# A nanobody against an archaeal translation elongation factor-like protein

The nanobody covered a patch of strands and loops on a translation elongation factor-like protein from unclassified Candidatus Altiarchaeales. This surface mixed acidic side chains and lysines with exposed hydrophobic groups. All structures and outcomes described here reflect how a computational model judged the interface, and none was measured at the bench.

Target sequence: MVEKQKVGEVFTYFAKPCVAGIKVTDGFLEIGDKILIRGHTTNFEQFIESMQIEHKPIQRAEAGQSIGVKVRERVRPHDVVYKIQANG

Starting nanobody: EVQLVESGGGLVQPGGSLTLSCAASGFTSSPVLLAWYRQAPGKKRELVAGVTVRGKTMYMDSVKGRFTISRDNAKNSVYLQMNSLRAEDTAVYYCAAWTLLGGPWGRVYWGQGTLVTVSS

Co-folded model of the target and the binder:
């Protein structure tokens, strides 16, 4: 069974471009990671296809950074972001 | 000029195999992600498999163990080996290339699609 690790929290959502504003709090995120976003009204998984910081696209985000991630469903502030990790 | 050229689609029986190919040209550097998406009639387009420029692969759950994605960075080509095909795999398959250039989100480029039909 794969583990999940909290890596961040949603702080905002931009509906027109379908972008979650995420503060990375632990670990890192990169293109190709599988994430779970979960909150009171939110529960879905996706792969990260695109993310940005300060209007520039990036491949990897570290703890302490606030990033934009394109998401397939609406998210809300305080939703928790987990990275889903497979063993090995 | 950026071009994505897909090939390899066709009609195949359940349990059969196909290899999809996509040649990506016109890029000044390797796309950060090359991926295959599919869209069945009446359904939303969905990610099937992807591979990053560093070799990290991703697969939708229903194709794990049956499909294998690979890329050739020198040619900017991506391949999808599809084995043990099922009727539910019937869709138009699109090659996509995600770049870090062309805007604040980078840019995604799409091919025209290649039809895969799995039918008796």
């Amino acid at each position: 069974m794969v583990e999940k690790q909290k890596v961040g929290e949603v702080f905002t959502y931009f509906a027109k471009p379908c972008v979650a504003g995420i503060k990375v709090t632990d670990g890192f995120l990169e293109i190709g990671d599988k994430i779970l976003i979960r909150g009171h009204t939110t529960n879905f998984e996706q792969f990260i296809e695109s993310m940005q910081i300060e209007h520039k696209p990036i491949q990897r985000a570290e703890a302490g950074q606030s990033i934009g991630v394109k998401v397939r469903e609406r998210v809300r502030p305080h939703d928790v972001v987990y990275k889903i990790q497979a063993n090995g | 000029e950026v071009q994505l050229v897909e090939s390899g689609g066709g009609l195949v029986q359940p349990g059969g195999s196909l290899t999809l190919s996509c040649a990506a040209s016109g890029f000044t550097s390797s796309p950060v992600l090359l991926a295959w998406y599919r869209q069945a009639p009446g359904k939303k387009r969905e990610l099937v498999a992807g591979v990053t420029v560093r070799g990290k692969t991703m697969y939708m759950d229903s194709v794990k163990g049956r499909f294998t994605i690979s890329r050739d960075n020198a040619k900017n080509s991506v391949y999808l080996q599809m084995n043990s095909l099922r009727a539910e795999d019937t869709a138009v398959y699109y090659c996509a290339a995600w770049t870090l250039l062309g805007g604040p989100w980078g840019r995604v480029y799409w091919g025209q699609g290649t039809l895969v039909t799995v039918s008796s």

Numbering is sequential along each chain, not by an antibody scheme. At the start, binder K56 and D61 formed salt bridges, binder Y37 hydrogen-bonded to target E49, and CDR3 laid W105 across the target's strands. Each design was made from the best so far, the incumbent, and compared with it. Replacements always refer to the binder.

## Design 1: K56->T and P104->Q

K56 in CDR2 formed salt bridges with target E30 and D33, while P104 in CDR3 rested on target H55. With both replaced, predicted affinity fell sharply, and the starting design stayed. No reliable binding arrangement emerged. Lost charge pairing or a looser CDR3 may have contributed, but the two effects were not separated.

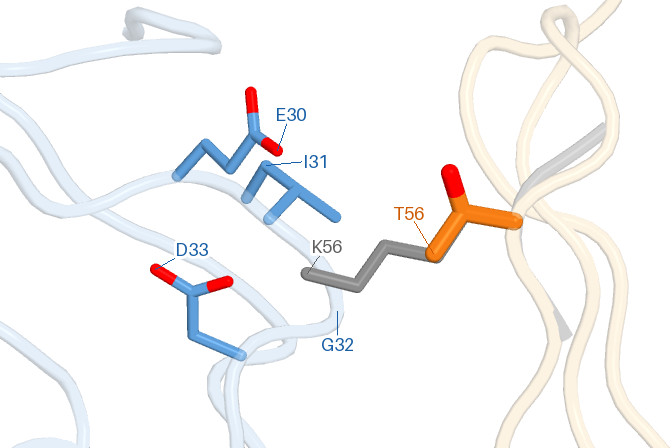
K56->T laid onto the earlier pose, with the old side chain gray, the new one orange and target E30, I31, G32 and D33 blue. These views use one predicted model apiece and draw its polar contacts as dashes; the discussion ignores those that don't recur across predictions.

## Design 2: K56->N and Y59->V

The same salt-bridging lysine became asparagine, and Y59, which grazed target F47, became valine. Predicted affinity was about level, so the incumbent remained. The nanobody adopted a different pose, with N56 against target K34 and hydrogen-bonded to the backbone of target I84 and A86. V59 made no lasting contact. The new arrangement may have offset the missing salt bridges.

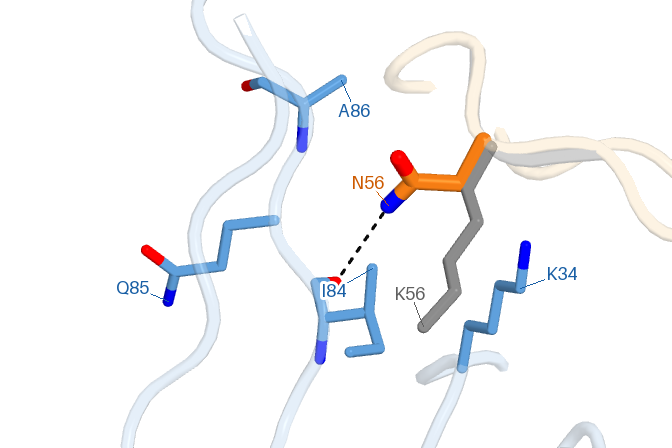
K56->N near target K34, I84 and A86, with the old binder laid onto the new pose.

## Design 3: L101->E, G103->A and W105->F

In CDR3, L101 had no stable partner and G103 brushed target P57. W105 covered target V19, M51, Q52 and G68 to K70, with a backbone hydrogen bond to S50. Predicted affinity rose, and this design became the incumbent.

F105 covered the same patch, packing against S50 without the hydrogen bond, while E101 and A103 added no contacts. The smaller aromatic ring may have fitted better, although no replacement could be credited alone.

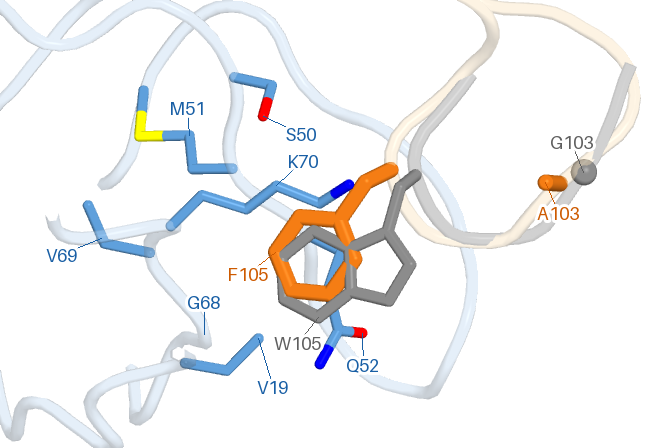
W105->F and G103->A, with target V19, S50 to Q52 and G68 to K70.

## Design 4: L33->R, E101->D and F105->S

L33 in CDR1 lay against target E49, E101 had no regular contact, and F105 occupied the patch around target V19 and M51. A steep fall in predicted affinity ruled this design out. It could not be placed on the target with confidence. Serine probably offered too little surface to replace the ring, though arginine at 33 could also have disturbed the fit.

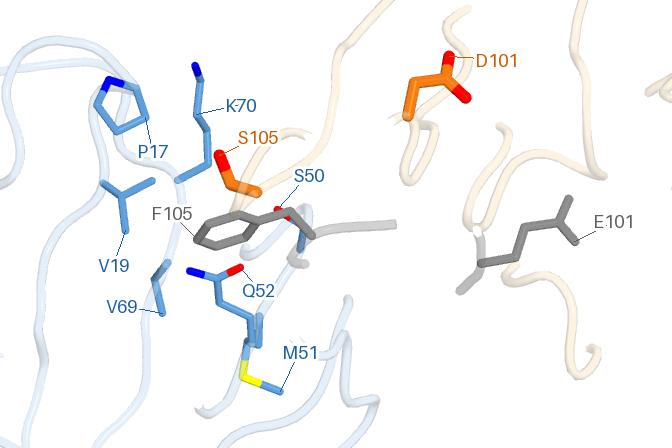
F105->S and E101->D, with target residues including V19, M51, Q52 and K70.

## Design 5: A103->G and R107->D

A103, only just touching target P57, returned to glycine, and R107, a CDR3 residue without a steady partner, reversed its charge. Predicted affinity rose, and both replacements were carried forward. G103 still grazed P57 and D107 found no partner, so the contacts did not explain the gain. Loop flexibility or overall charge may have mattered.

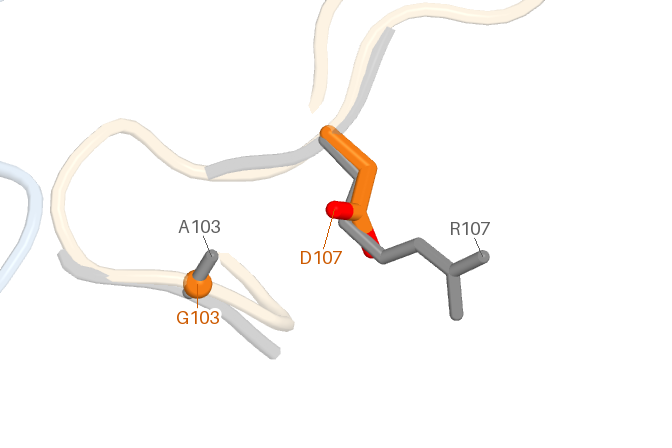
A103->G and R107->D, with no target residue near enough to draw.

## Design 6: L33->F and W98->L

L33 sat against target I31 and E49, and W98 in CDR3 against target E49 and S50. Predicted affinity fell far below the incumbent's, and the pair was dropped. F33 kept only I31, L98 merely skimmed I31 and E49, and binder V32 lost its contact with I31. Thinner packing around E49 and S50 was a plausible cause.

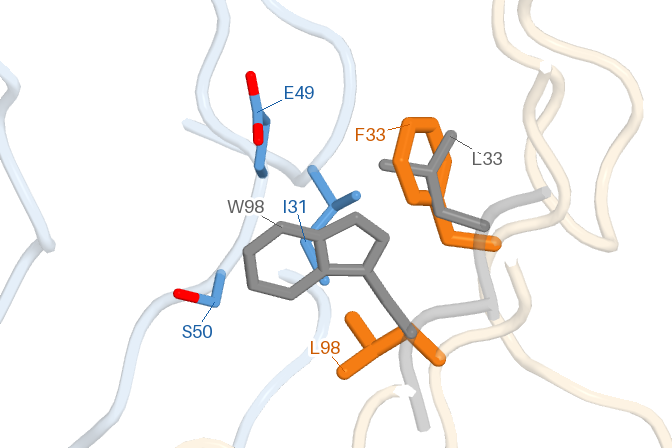
L33->F and W98->L beside target I31, E49 and S50.

## Design 7: V32->T and P104->S

Small polar residues replaced V32 in CDR1, which touched target I31 and Q59, and P104, which touched target H55. The incumbent stood, as predicted affinity fell. S104 still met H55, but T32 retained only Q59, and binder L33 also came off I31. A hydroxyl may have suited the hydrophobic I31 poorly, or losing proline may have loosened CDR3.

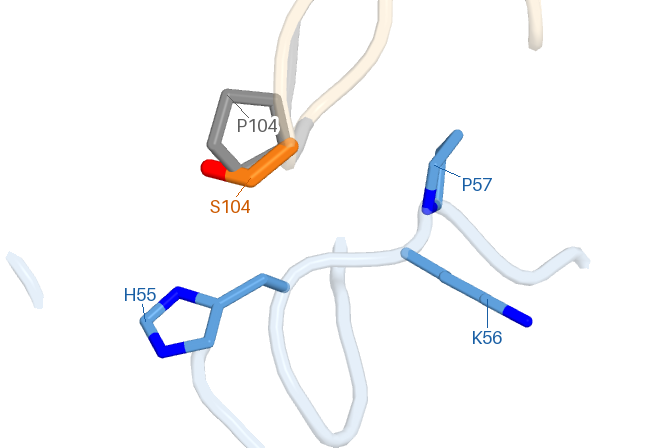
P104->S beside target H55, K56 and P57.

## Design 8: V53->I and E101->I

Both positions were peripheral, with V53 in CDR2 brushing target Q59 and E101 now brushing target P57. Predicted affinity hardly moved, and neither replacement was kept. The isoleucines made the same glancing contacts, suggesting that added hydrophobic surface had little to pack against there.

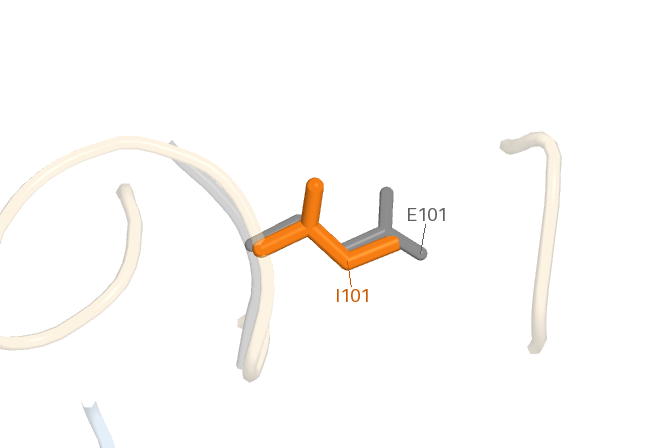
E101->I, with no target residue within drawing range.

## Design 9: L100->V and P104->V

L100 in CDR3 spanned target P57, I58 and Q59, while P104 leaned on target H55. With valine at both positions, predicted affinity fell heavily, and the design was set aside.

V100 reached only Q59, whereas V104 kept H55 and added target Q52. Binder Y37 and W98 lost packing on target E49 and S50 respectively, and the salt bridge to target E30 disappeared. A shorter side chain at 100 may have unsettled the wider interface.

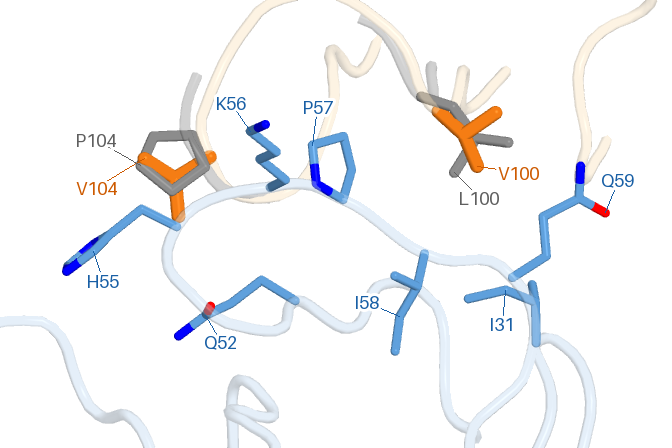
P104->V and L100->V, with target I31, Q52 and H55 to Q59.

## Design 10: T52->S and F105->I

T52 in CDR2 contacted target I31, and F105 covered the patch around target M51. The fall in predicted affinity was large, leaving the incumbent in place. S52 scarcely reached I31, and I105 made only a backbone hydrogen bond to target S50. Lost packing apparently outweighed a new salt bridge between binder R54 and target E30.

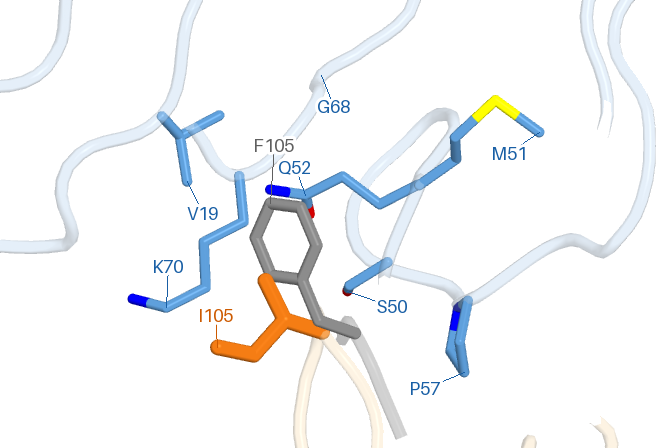
F105->I, with target residues including V19, S50, M51 and K70.

## Design 11: S29->L and W98->R

S29 in CDR1 had no persistent contact, while W98 lay on target E49 and S50. This pair raised predicted affinity and gave a new incumbent.

L29 remained unengaged, and binder L33 lost target I31. R98 kept the packing on S50 and hydrogen-bonded to the backbone of E49. A long, positive hydrogen-bond donor plausibly suited this acidic spot, though its effect was not isolated from that of L29.

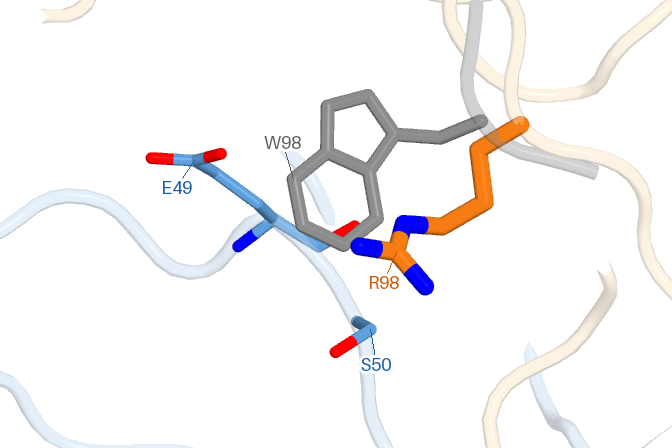
W98->R beside target E49 and S50.

## Design 12: R54->N and R98->N

Asparagine replaced R54 in CDR2, which rested on target Q59, and R98, which engaged target E49 and S50. Predicted affinity held roughly steady, and the arginines stayed. N54 only grazed Q59, while N98 lost S50 but preserved the bond to the E49 backbone. That hydrogen bond may have mattered more than positive charge.

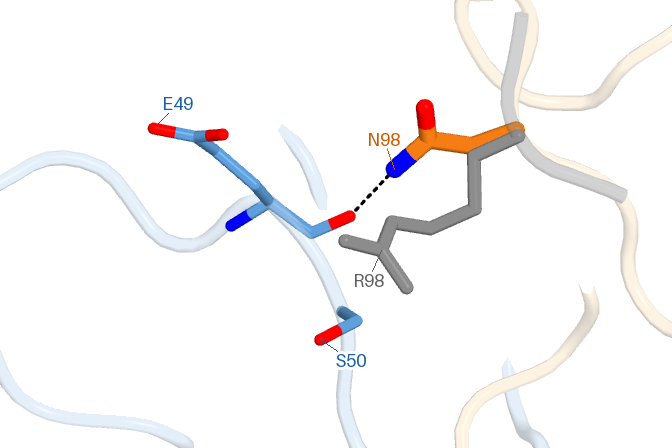
R98->N next to target E49 and S50.

## Design 13: R98->W and F105->W

R98, bonded to the target's E49 backbone, and F105, on the patch around target M51, both reverted to tryptophan. Predicted affinity fell steeply, and the reversions were discarded. W98 packed against E49 and S50 without that bond, while W105 covered the whole patch and regained its backbone hydrogen bond to target S50. The direction agreed with designs 3 and 11, but the contacts hardly explained the size of the loss.

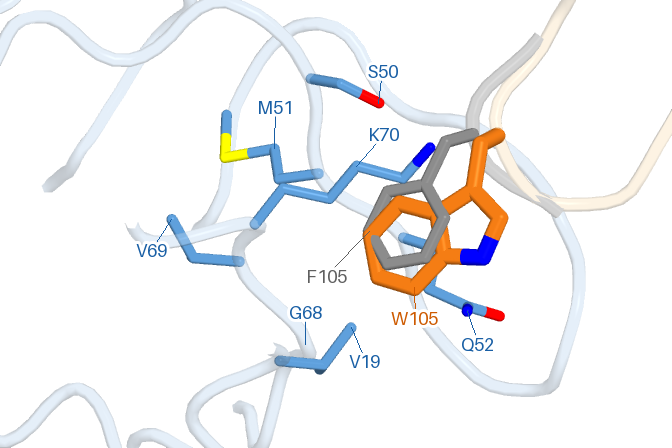
F105->W against target V19, S50 to Q52 and G68 to K70.

## Design 14: L33->V and F105->N

L33, on target E49, was shortened, and the F105 ring over target V19 and M51 gave way to an amide. The incumbent was retained after a large fall in predicted affinity. V33 just brushed target I31, and N105 had no lasting contact. Binder R98 gained a salt bridge with E49, which seemingly could not make up for the vacated patch.

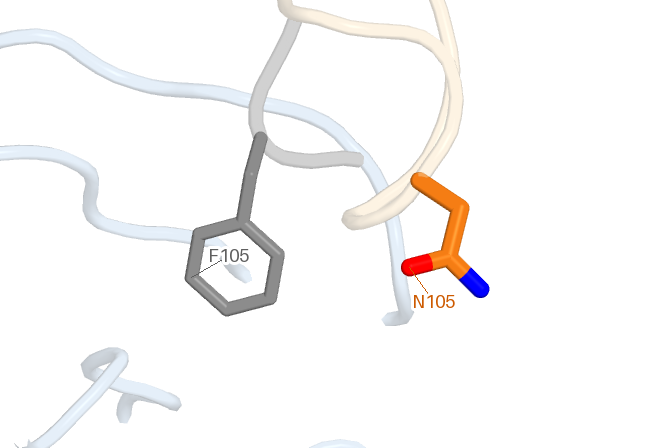
F105->N, with the old binder laid onto the new pose and no target residue close enough to show.

## Design 15: L100->F, G103->W and P104->Y

Aromatics replaced three CDR3 residues along one target loop: L100 on P57 and I58, G103 at the edge of P57, and P104 on H55. Predicted affinity fell by a wide margin, and none was adopted.

Yet F100 reached target I31, S50, P57 and Q59, W103 met target H55 and K56, and Y104 added a backbone hydrogen bond with H55. Binder V32 lost I31. The extra bulk may have strained CDR3 despite the new contacts.

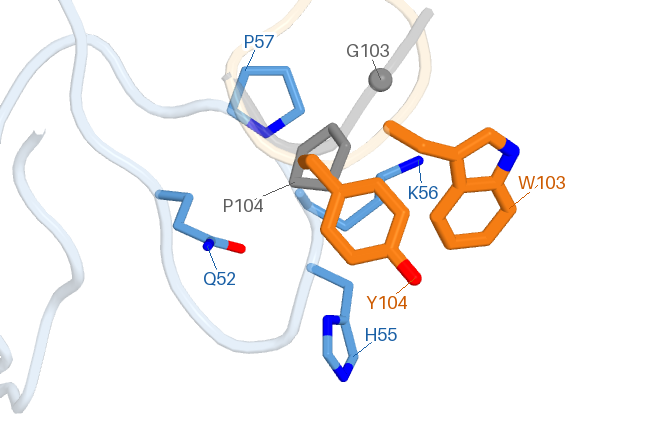
P104->Y and G103->W, with target Q52, H55, K56 and P57.

## Design 16: M58->Y and P104->Y

M58 in CDR2 lay on target G32 and F47, and P104 on target H55. The two tyrosines lowered predicted affinity and were not kept. Both preserved those contacts, and Y58 added a hydrogen bond to target E49. Binder K56, however, lost its salt bridge with target E30, a possible source of the decline.

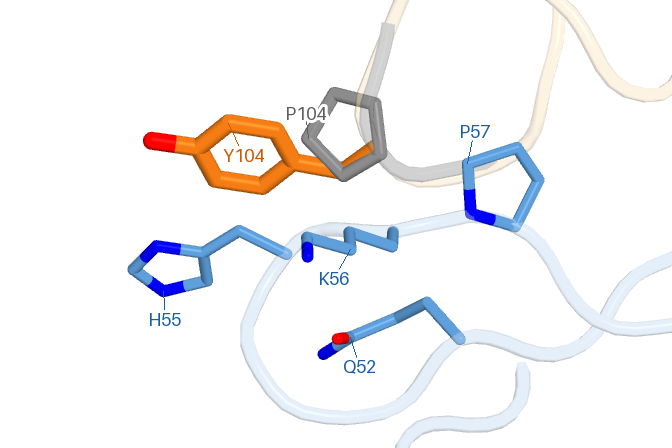
P104->Y beside target Q52, H55, K56 and P57.

## Design 17: R98->K and P104->V

R98 contacted target S50 and the E49 backbone, while P104 met target H55. There was no clear change in predicted affinity, and the incumbent stayed. K98 formed a salt bridge with E49, and V104 touched target Q52 and H55. Valine thus seemed tolerable at 104, making L100->V the likelier cause of the loss in design 9.

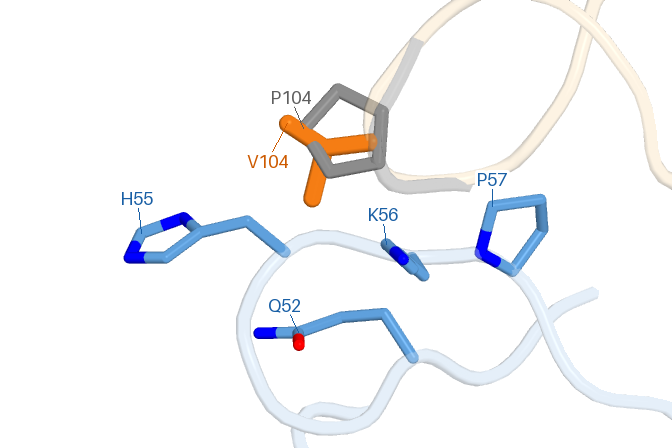
P104->V near target Q52, H55, K56 and P57.

## Design 18: R98->E and G103->D

Acidic residues replaced R98, the partner of target E49 and S50, and G103, which skimmed target P57. Predicted affinity fell sharply, and the design was rejected. E98 kept S50 but lost the backbone hydrogen bond, and D103 only grazed target H55 to P57. Repulsion between E98 and E49 was a likely contributor, although losing the flexible glycine may also have hurt.

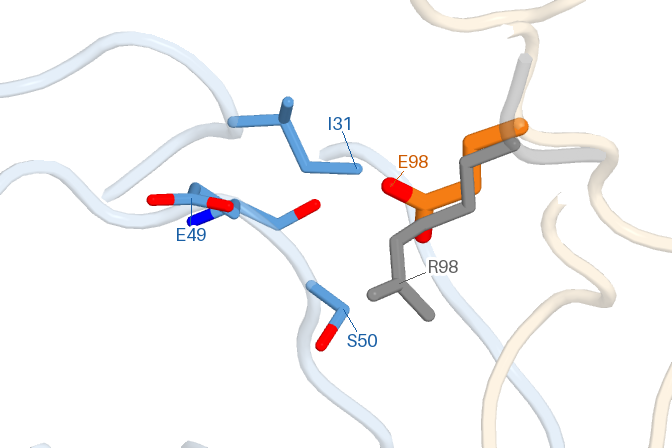
R98->E with target I31, E49 and S50.

## The final design

Design 11 was the best overall, carrying S29->L, W98->R, L101->E, W105->F and R107->D. Its predicted affinity stood far above that of the start, and its interface was modelled with confidence.

Final nanobody: EVQLVESGGGLVQPGGSLTLSCAASGFTLSPVLLAWYRQAPGKKRELVAGVTVRGKTMYMDSVKGRFTISRDNAKNSVYLQMNSLRAEDTAVYYCAARTLEGGPFGDVYWGQGTLVTVSS

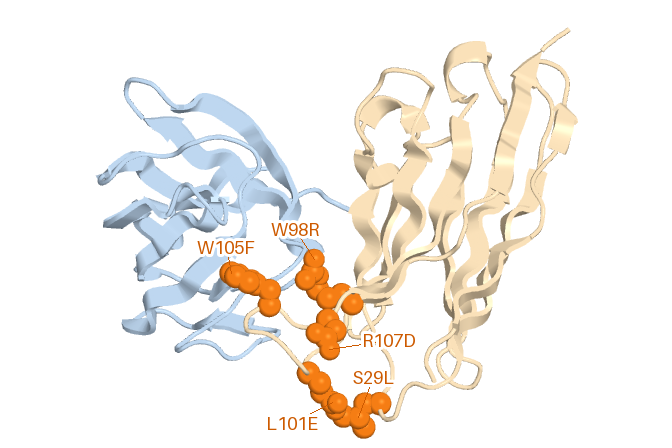
The whole final complex, with the target pale blue, the binder pale orange and side chains that differ from the start as orange spheres.

## What this target wants from a binder

The predictions favored phenylalanine at binder position 105, spread over target V19, S50 to Q52 and G68 to K70. At 98 they favored a polar side chain able to bond with target E49, and designs with arginine, lysine or asparagine fared alike. Leucine suited 100, against target P57 and I58.

The favored interface also kept binder V32 and T52 on target I31, binder L33 and Y37 on target E49, and binder L47 and M58 on target F47. Salt bridges joined binder K56 to target E30 and D33, and binder D61 to target K34.

The predictions disfavored designs with a non-aromatic residue at 105, glutamate or leucine at 98, tryptophan at both 98 and 105, a shortened side chain at 100, or clustered aromatics at 100, 103 and 104. Because every design combined replacements, these preferences remain inferences.